# Mutating a helical minibinder against Endonuclease V

The starting design is an 82-residue helical minibinder, set against Endonuclease V from an unclassified Pseudanabaena. The target sequence may represent only one domain of the protein.

Target sequence: MIFAVDVDYRSGKAVAAGIVFHDWEAHTPDSTFITQTDQVAEYQPGEFYKREMPIILLLLEKLPQLPKIIVIDGYVYLDRYQKAGLGYHLYNALNAQAAVIGVAKSRFKDIPTEAEVFRSDSHRPLYVTAIGIEESEARDLIKKMHGNHRLPTMLKAVDRLCRDSLLIPNPSL

Starting binder sequence: MDLVDKIMLRILKKQIKNYKKKAKSKKSKKLVKKAKKLFKELKEVVAAGDEALIDKRFNLTYRIGRVAKKLDAALAEEEAKQ

Predicted starting complex, target first:
Amino acid sequence: MIFAVDVDYRSGKAVAAGIVFHDWEAHTPDSTFITQTDQVAEYQPGEFYKREMPIILLLLEKLPQLPKIIVIDGYVYLDRYQKAGLGYHLYNALNAQAAVIGVAKSRFKDIPTEAEVFRSDSHRPLYVTAIGIEESEARDLIKKMHGNHRLPTMLKAVDRLCRDSLLIPNPSL
Amino acid sequence: MDLVDKIMLRILKKQIKNYKKKAKSKKSKKLVKKAKKLFKELKEVVAAGDEALIDKRFNLTYRIGRVAKKLDAALAEEEAKQ
């Protein structure tokens, strides 16, 4: 069971969307989940992960069991020295029980070139980091995901689901 | 106790309940007992919020993860025998 997650923010509120799939080449989600909260935790400078972690955990709580792999929009490690990113903190918050793959669309400063994954005909890579699974394996999995675009079909789907949740009757999102 | 800790403990409690429901062998039942003991200790350490206990908290989270991995393997073996 693989769970892809995306988070969006509007005026002090957070929305998270998640999709479940079982085959890395899946075309469509097996199931979908959405949650919202207006209880965004106050965070210290340099602790940006504390903004996203509560709503991601609330979303995971909706699942009947923990996924084996969680895919996030962002980083596990922020540089070649493995500075902790959102994915690292999420892995620890789940007591190392779910592997986390971070897929970022933009290069963070000192991300090593080994993190780059080129999909289809795109000359702009995705940046893949991972914990609880070998990083080379994570890159191969993201590369083989369904789609003929830079971003896999399933990651586009969760991003769209997250944005579309703003059409629910809470316009202050 | 902060919001992240509260949610994490709820997720872990649910996971242990699910393991308990599935555990049928002596091996998996013993591992469930160990997971429940570690969970109780983790709850106490998190509730205390004492920086002097931060290393103990990291140790407990690591040990819980190892027990969960052993439970996944034991439950897979039990299911294969059915």
């Amino acid at each position: 069971m693989i769970f892809a997650v995306d988070v969006d923010y509007r005026s002090g509120k957070a929305v998270a969307a998640g999709i479940v799939f079982h085959d890395w080449e899946a075309h469509t989600p097996d199931s979908t989940f959405i949650t919202q909260t207006d209880q965004v935790a106050e965070y210290q400078p340099g602790e940006f992960y504390k903004r996203e972690m509560p709503i991601i955990l609330l979303l995971l709580e909706k699942l009947p069991q923990l996924p084996k792999i969680i895919v996030i929009d962002g980083y596990v490690y922020l540089d070649r020295y493995q500075k902790a990113g959102l994915g690292y903190h999420l892995y620890n918050a789940l007591n190392a029980q779910a592997a986390v793959i971070g897929v970022a669309k933009s290069r963070f400063k000192d991300i090593p070139t080994e993190a780059e994954v080129f999909r289809s005909d795109s000359h702009r890579p995705l940046y893949v980091t991972a914990i609880g699974i070998e990083e080379s394996e994570a890159r191969d999995l993201i590369k083989k995901m369904h789609g003929n675009h830079r971003l896999p079909t399933m990651l586009k789907a969760v991003d769209r689901l997250c944005r579309d949740s703003l059409l629910i009757p809470n316009p202050s999102l | 106790m902060d919001l992240v800790d509260k949610i994490m403990l709820r997720i872990l409690k649910k996971q242990i309940k699910n393991y308990k429901k599935k555990a049928k062998s002596k091996k998996s039942k013993k591992l469930v007992k160990k997971a429940k003991k570690l969970f109780k200790e983790l709850k106490e350490v998190v509730a205390a919020g004492d920086e002097a206990l931060i290393d103990k908290r990291f140790n407990l989270t690591y040990r819980i993860g190892r027990v969960a991995k052993k439970l996944d393997a034991a439950l897979a073996e039990e299911e294969a025998k059915q």

Binder helix 1 forms most of the interface. Its Leu3, Val4, Ile7 and Ile11 cover a hydrophobic strip made of the target's Met53, Pro54, Leu57, Leu58 and Leu66. Binder Arg10 forms a salt bridge with target Glu61, while Lys14 and Asn18 hydrogen-bond to the target backbone between Glu61 and Pro64, and Gln15 to target Gln97. On binder helix 3, Thr61 rests against target Asn95, Ala68 meets Gln97, and Asp72 pairs with target Lys68.

All structures and binding effects here are a prediction model's presumably reasonable guesses, not measurements. Each mutant is made from, and compared with, the best design so far, called the template.

## Mutant 1: A47E

The predicted effect of A47E is to leave binding about as it is. Position 47 lies on binder helix 2, and neither alanine nor glutamate keeps any contact with the target there. The added negative charge has no partner across the interface, and the template retains Ala47.

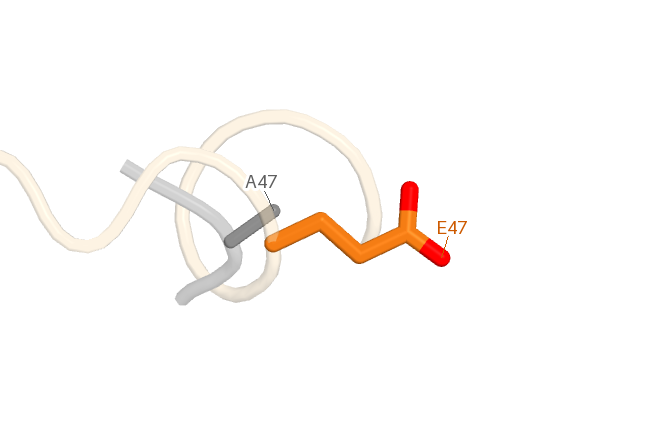
A47E, with the old side chain in gray and the new in orange; target residues, blue in these close-ups, are too distant to be drawn here. These views use one predicted model apiece and draw its polar contacts as dashes; the discussion ignores those that don't recur across predictions.

## Mutant 2: I7V

I7V probably leaves the binder holding the target less tightly. Ile7, on helix 1, lies against the target's Pro54, Leu57 and Leu58. Valine, one carbon smaller, keeps the leucines and touches Glu61 but no longer reaches Pro54. Binder Leu3 also loses Pro54, although Ile11 gains target Leu94. Thinner coverage of the hydrophobic strip may explain the loss, and Ile7 stays.

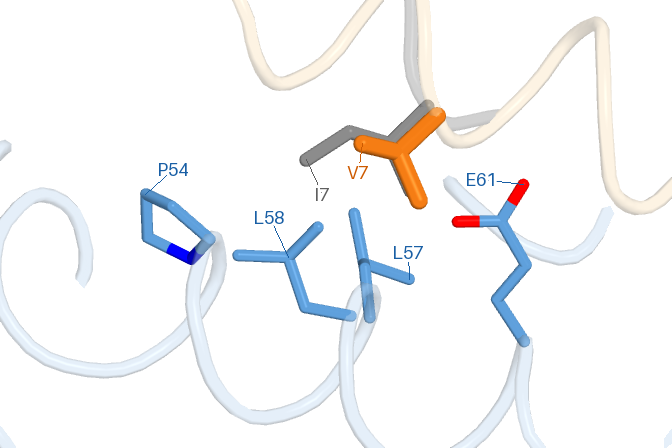
I7V beside target Pro54, Leu57, Leu58 and Glu61.

## Mutant 3: V4W

V4W is predicted to impair binding severely. Val4, near the start of helix 1, nestles against the target's Met53, Pro54 and Leu57. With tryptophan, the model cannot place the binder reliably, so the new contacts are unknown. A large, rigid indole ring plausibly does not fit where the compact valine sits. The template keeps Val4.

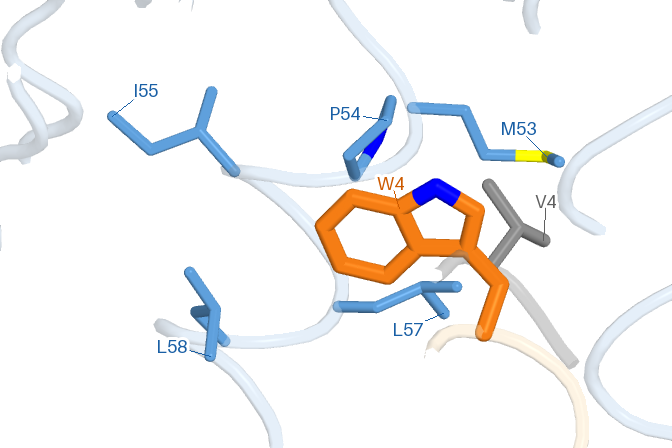
V4W with target Met53, Pro54, Ile55, Leu57 and Leu58.

## Mutant 4: N18V

Relative to the template, N18V is predicted to favor complex formation. Asn18, on helix 1, donates a hydrogen bond to the backbone of target Pro64. Valine cannot make that bond and instead leans against target Gln65.

Other contacts shift too. Binder Gln15 trades its hydrogen bond with Gln97 for one with the Leu66 backbone, Ile11 gains Leu94, and Ile64 on helix 3 gains Asn95, while Leu3 and Ile7 draw away from Pro54. An exposed hydrogen bond is often worth little because water competes for it, so the gain may come from the new nonpolar contact and the reseating around it. This mutant becomes the template.

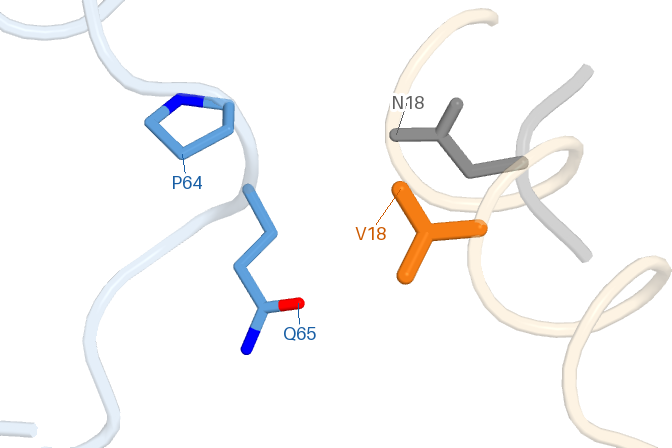
N18V next to target Pro64 and Gln65.

## Mutant 5: A68S

What A68S does to predicted binding is strengthen it. Ala68, on helix 3, offers target Gln97 only a methyl group. Serine adds a hydroxyl that hydrogen-bonds to that glutamine. The likely benefit is that a polar target residue gains a partner with very little added bulk. Ser68 joins Val18 in the template.

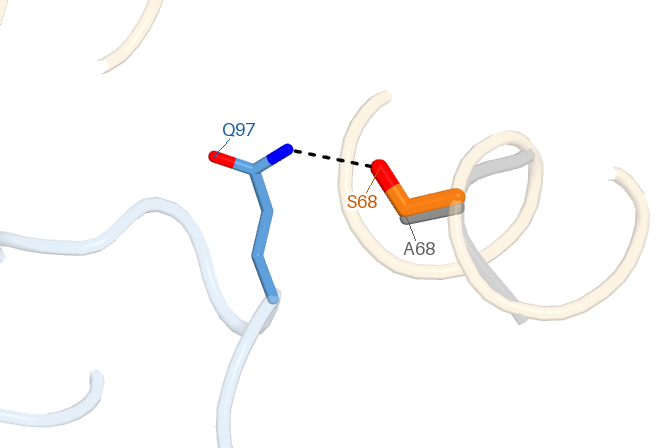
A68S alongside target Gln97.

## Mutant 6: M8Q

M8Q is expected to leave the binder attached far less tightly. Met8, on helix 1, only grazes the target's Ala93 and Asn95. Glutamine presses against Ala93 and hydrogen-bonds to its backbone. Meanwhile, binder Val4 slips from Met53 and Leu57 onto Pro54, and target Gln97 loses Ile64 while fitting closer to Ser68.

A new hydrogen bond is therefore no guarantee of improvement. Stripping water from an amide beside the hydrophobic strip may cost more than the bond repays. Met8 is retained.

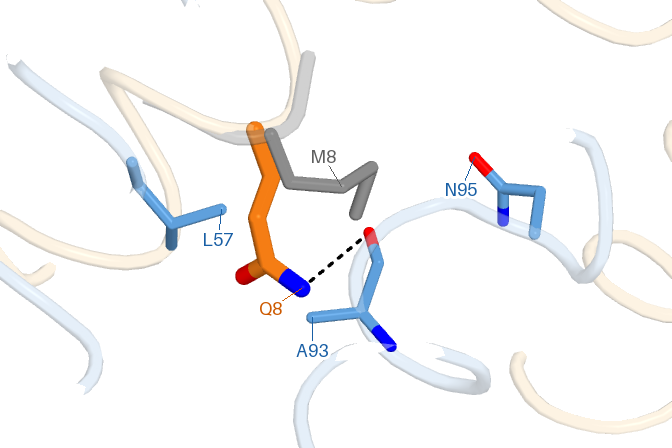
M8Q near target Leu57, Ala93 and Asn95.

## Mutant 7: V46A

In the prediction, V46A is roughly a wash for binding. Val46 belongs to helix 2 and has no lasting contact with the target, nor does the smaller alanine. Trimming this side chain removes nothing from the interface, and the template is unchanged.

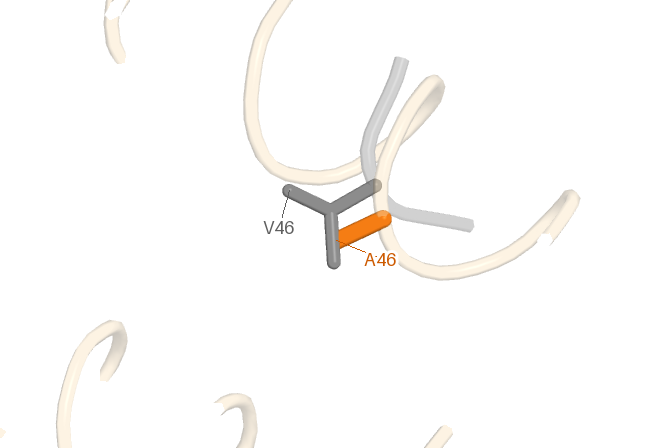
V46A, with no target residue near enough to be shown.

## Mutant 8: L3Y

Compared with the template, L3Y seems to leave predicted complex formation largely unaffected. Leu3, at the beginning of helix 1, now just brushes target Pro54. Tyrosine makes fuller contact with the proline, as aromatic rings often do, but binder Val4 also shifts toward Pro54 and gives up Met53 and Leu57. Gain and loss may cancel, and Leu3 remains.

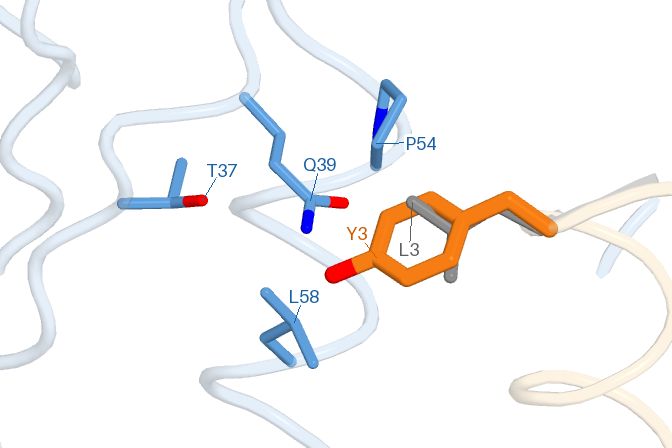
L3Y with target Thr37, Gln39, Pro54 and Leu58.

## Mutant 9: K26E

The computed effect of K26E is to leave binding much as before. The mutation reverses a charge on helix 2, where neither lysine nor glutamate engages the target. Binder Ser68 settles against target Gln97, without evident benefit. The template keeps Lys26.

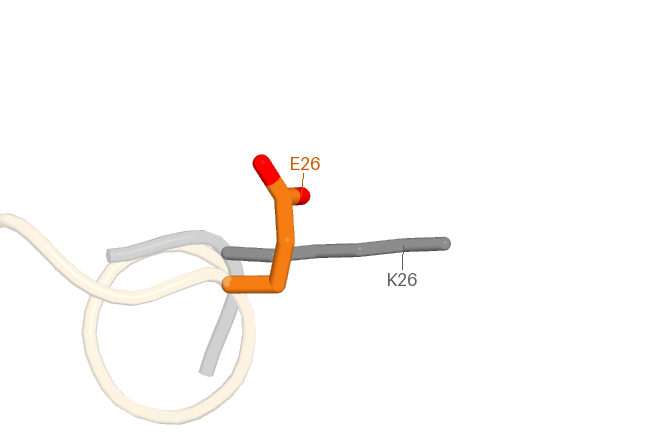
K26E, which has no target residue within drawing range.

## Mutant 10: R57M

R57M probably leaves the binder with a much weaker hold on the target. Neither arginine nor methionine at this helix 3 position makes steady contact with the target, and the only addition is Ser68 nestling against target Gln97. The contacts do not explain the result. Arginine might support the binder's own fold or contribute longer-range electrostatics, but both ideas are conjecture. Arg57 stays.

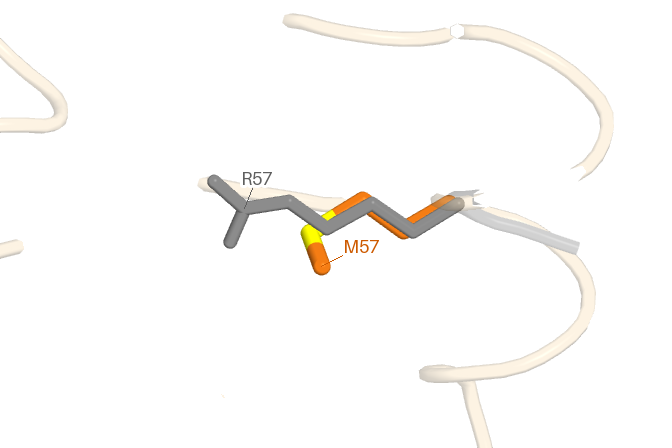
R57M, with no target residue close enough to appear.

## Mutant 11: R10K

For binding, R10K is a probable impairment. Arg10, on helix 1, both lies along target Glu61 and forms a salt bridge with it. Lysine preserves the bridge but not the close packing. Binder Ile11 gains Leu60, Lys14 gains Pro64, and Val4 exchanges Met53 for Pro54, yet these shifts do not compensate. Arginine's broad, flat guanidinium group apparently supplies something beyond charge, and the template retains it.

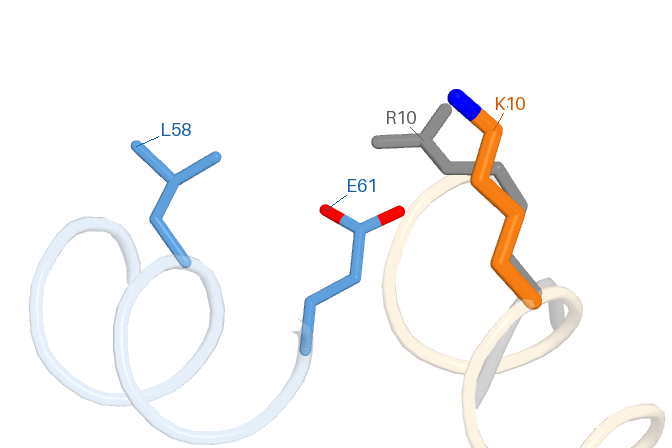
R10K beside target Leu58 and Glu61.

## Mutant 12: I11Q

Relative to the template, I11Q is predicted to disfavor complex formation strongly. Ile11 sits at the heart of the helix 1 interface, among the target's Leu57, Glu61, Leu66 and Leu94. With glutamine, no trustworthy bound arrangement emerges. A polar amide is presumably a poor occupant for a site lined mostly with leucines, and Ile11 is kept.

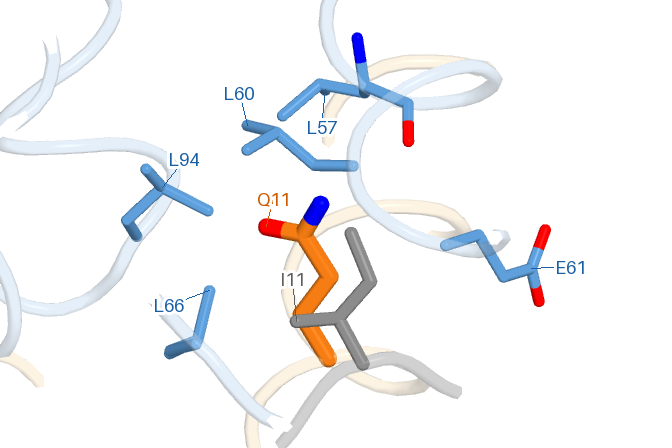
I11Q, superimposed on the template's pose, amid target Leu57, Leu60, Glu61, Leu66 and Leu94.

## Mutant 13: Q15K

What Q15K does to predicted binding is weaken it greatly. Gln15, on helix 1, rests against target Leu66 and hydrogen-bonds to its backbone. The lysine mutant has no dependable docked position. Glutamine's neutral amide can both donate and accept hydrogen bonds, whereas lysine only donates and carries a charge that is costly to bury. Either difference could matter, and Gln15 remains.

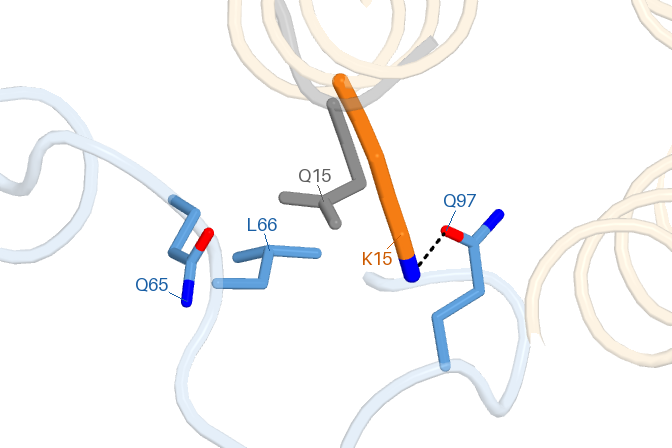
Q15K with target Gln65, Leu66 and Gln97.

## Mutant 14: T61I

T61I is expected to loosen the binder's grip considerably. Binder Thr61, on helix 3, touches target Asn95, as does the isoleucine replacing it. However, binder Ile64 loses Asn95 and Gln97, and Val4 moves from Leu57 to Pro54. The larger, wholly nonpolar side chain may wedge helix 3 away from this polar loop. The template keeps Thr61.

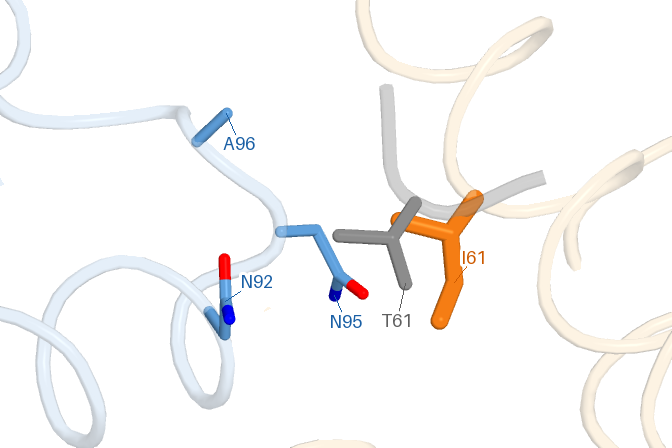
T61I near target Asn92, Asn95 and Ala96.

## Mutant 15: I11V

I11V is a probable impairment to binding, and a large one. Of the target residues around Ile11, valine keeps only Glu61, losing Leu57, Leu66 and Leu94. Binder Met8 and Leu12 move onto Ala93 and Leu94, respectively, and Val4 trades Leu57 for Pro54. On helix 3, Ile64 loses Gln97 and Gly65 loses its backbone hydrogen bond with Asn95.

Taken with I11Q, this suggests that position 11 needs both hydrophobic character and enough length to reach the leucines. Ile11 stays.

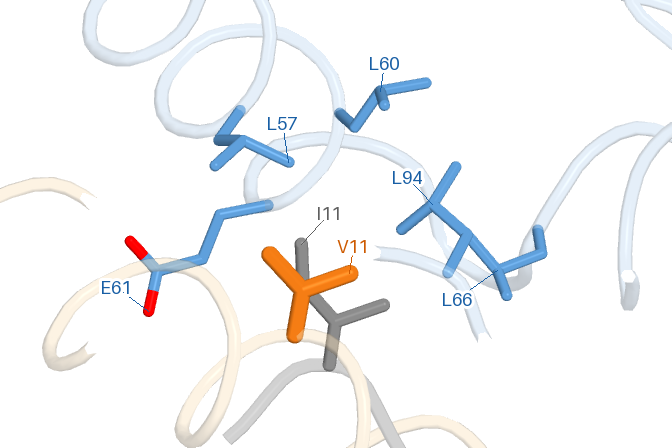
I11V among target Leu57, Leu60, Glu61, Leu66 and Leu94.

## The final design and what the target favors

The best design is mutant 5, which carries N18V and A68S. Its interface is modelled with confidence, and it is predicted to bind far better than the starting design.

Final binder sequence: MDLVDKIMLRILKKQIKVYKKKAKSKKSKKLVKKAKKLFKELKEVVAAGDEALIDKRFNLTYRIGRVSKKLDAALAEEEAKQ

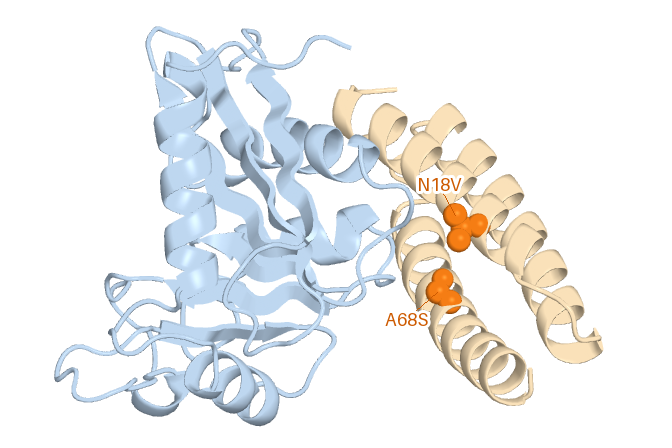
The final complex, with the target in pale blue, the binder in pale orange, and the side chains that differ from the start as orange spheres.

The predictions favor well-fitted aliphatic side chains on helix 1: compact Val4 against target Met53 and Leu57, Ile7 across Leu57 and Leu58, and Ile11 among Leu57, Leu66 and Leu94. Around this core, they prefer arginine at binder position 10 for target Glu61, glutamine at 15 for the Leu66 backbone, and valine at 18 beside Gln65. Binder Lys14 and Lys22, neither tested by mutation, add hydrogen bonds to the backbone of Glu61 and Leu63 and to Gln65, respectively.

On helix 3, the modelled interface favors small polar residues facing the target's Asn95 and Gln97, namely Thr61 and Ser68, supported by Ile64 and the backbone of Gly65. The tested mutations at binder positions 3, 26, 46 and 47 make little predicted difference.

The predictions argue against great bulk at position 4, shorter side chains at 7 or 11, glutamine at 8 or 11, lysine at 10 or 15, and isoleucine at 61. They also favor keeping Arg57, even though it has no steady contact with the target.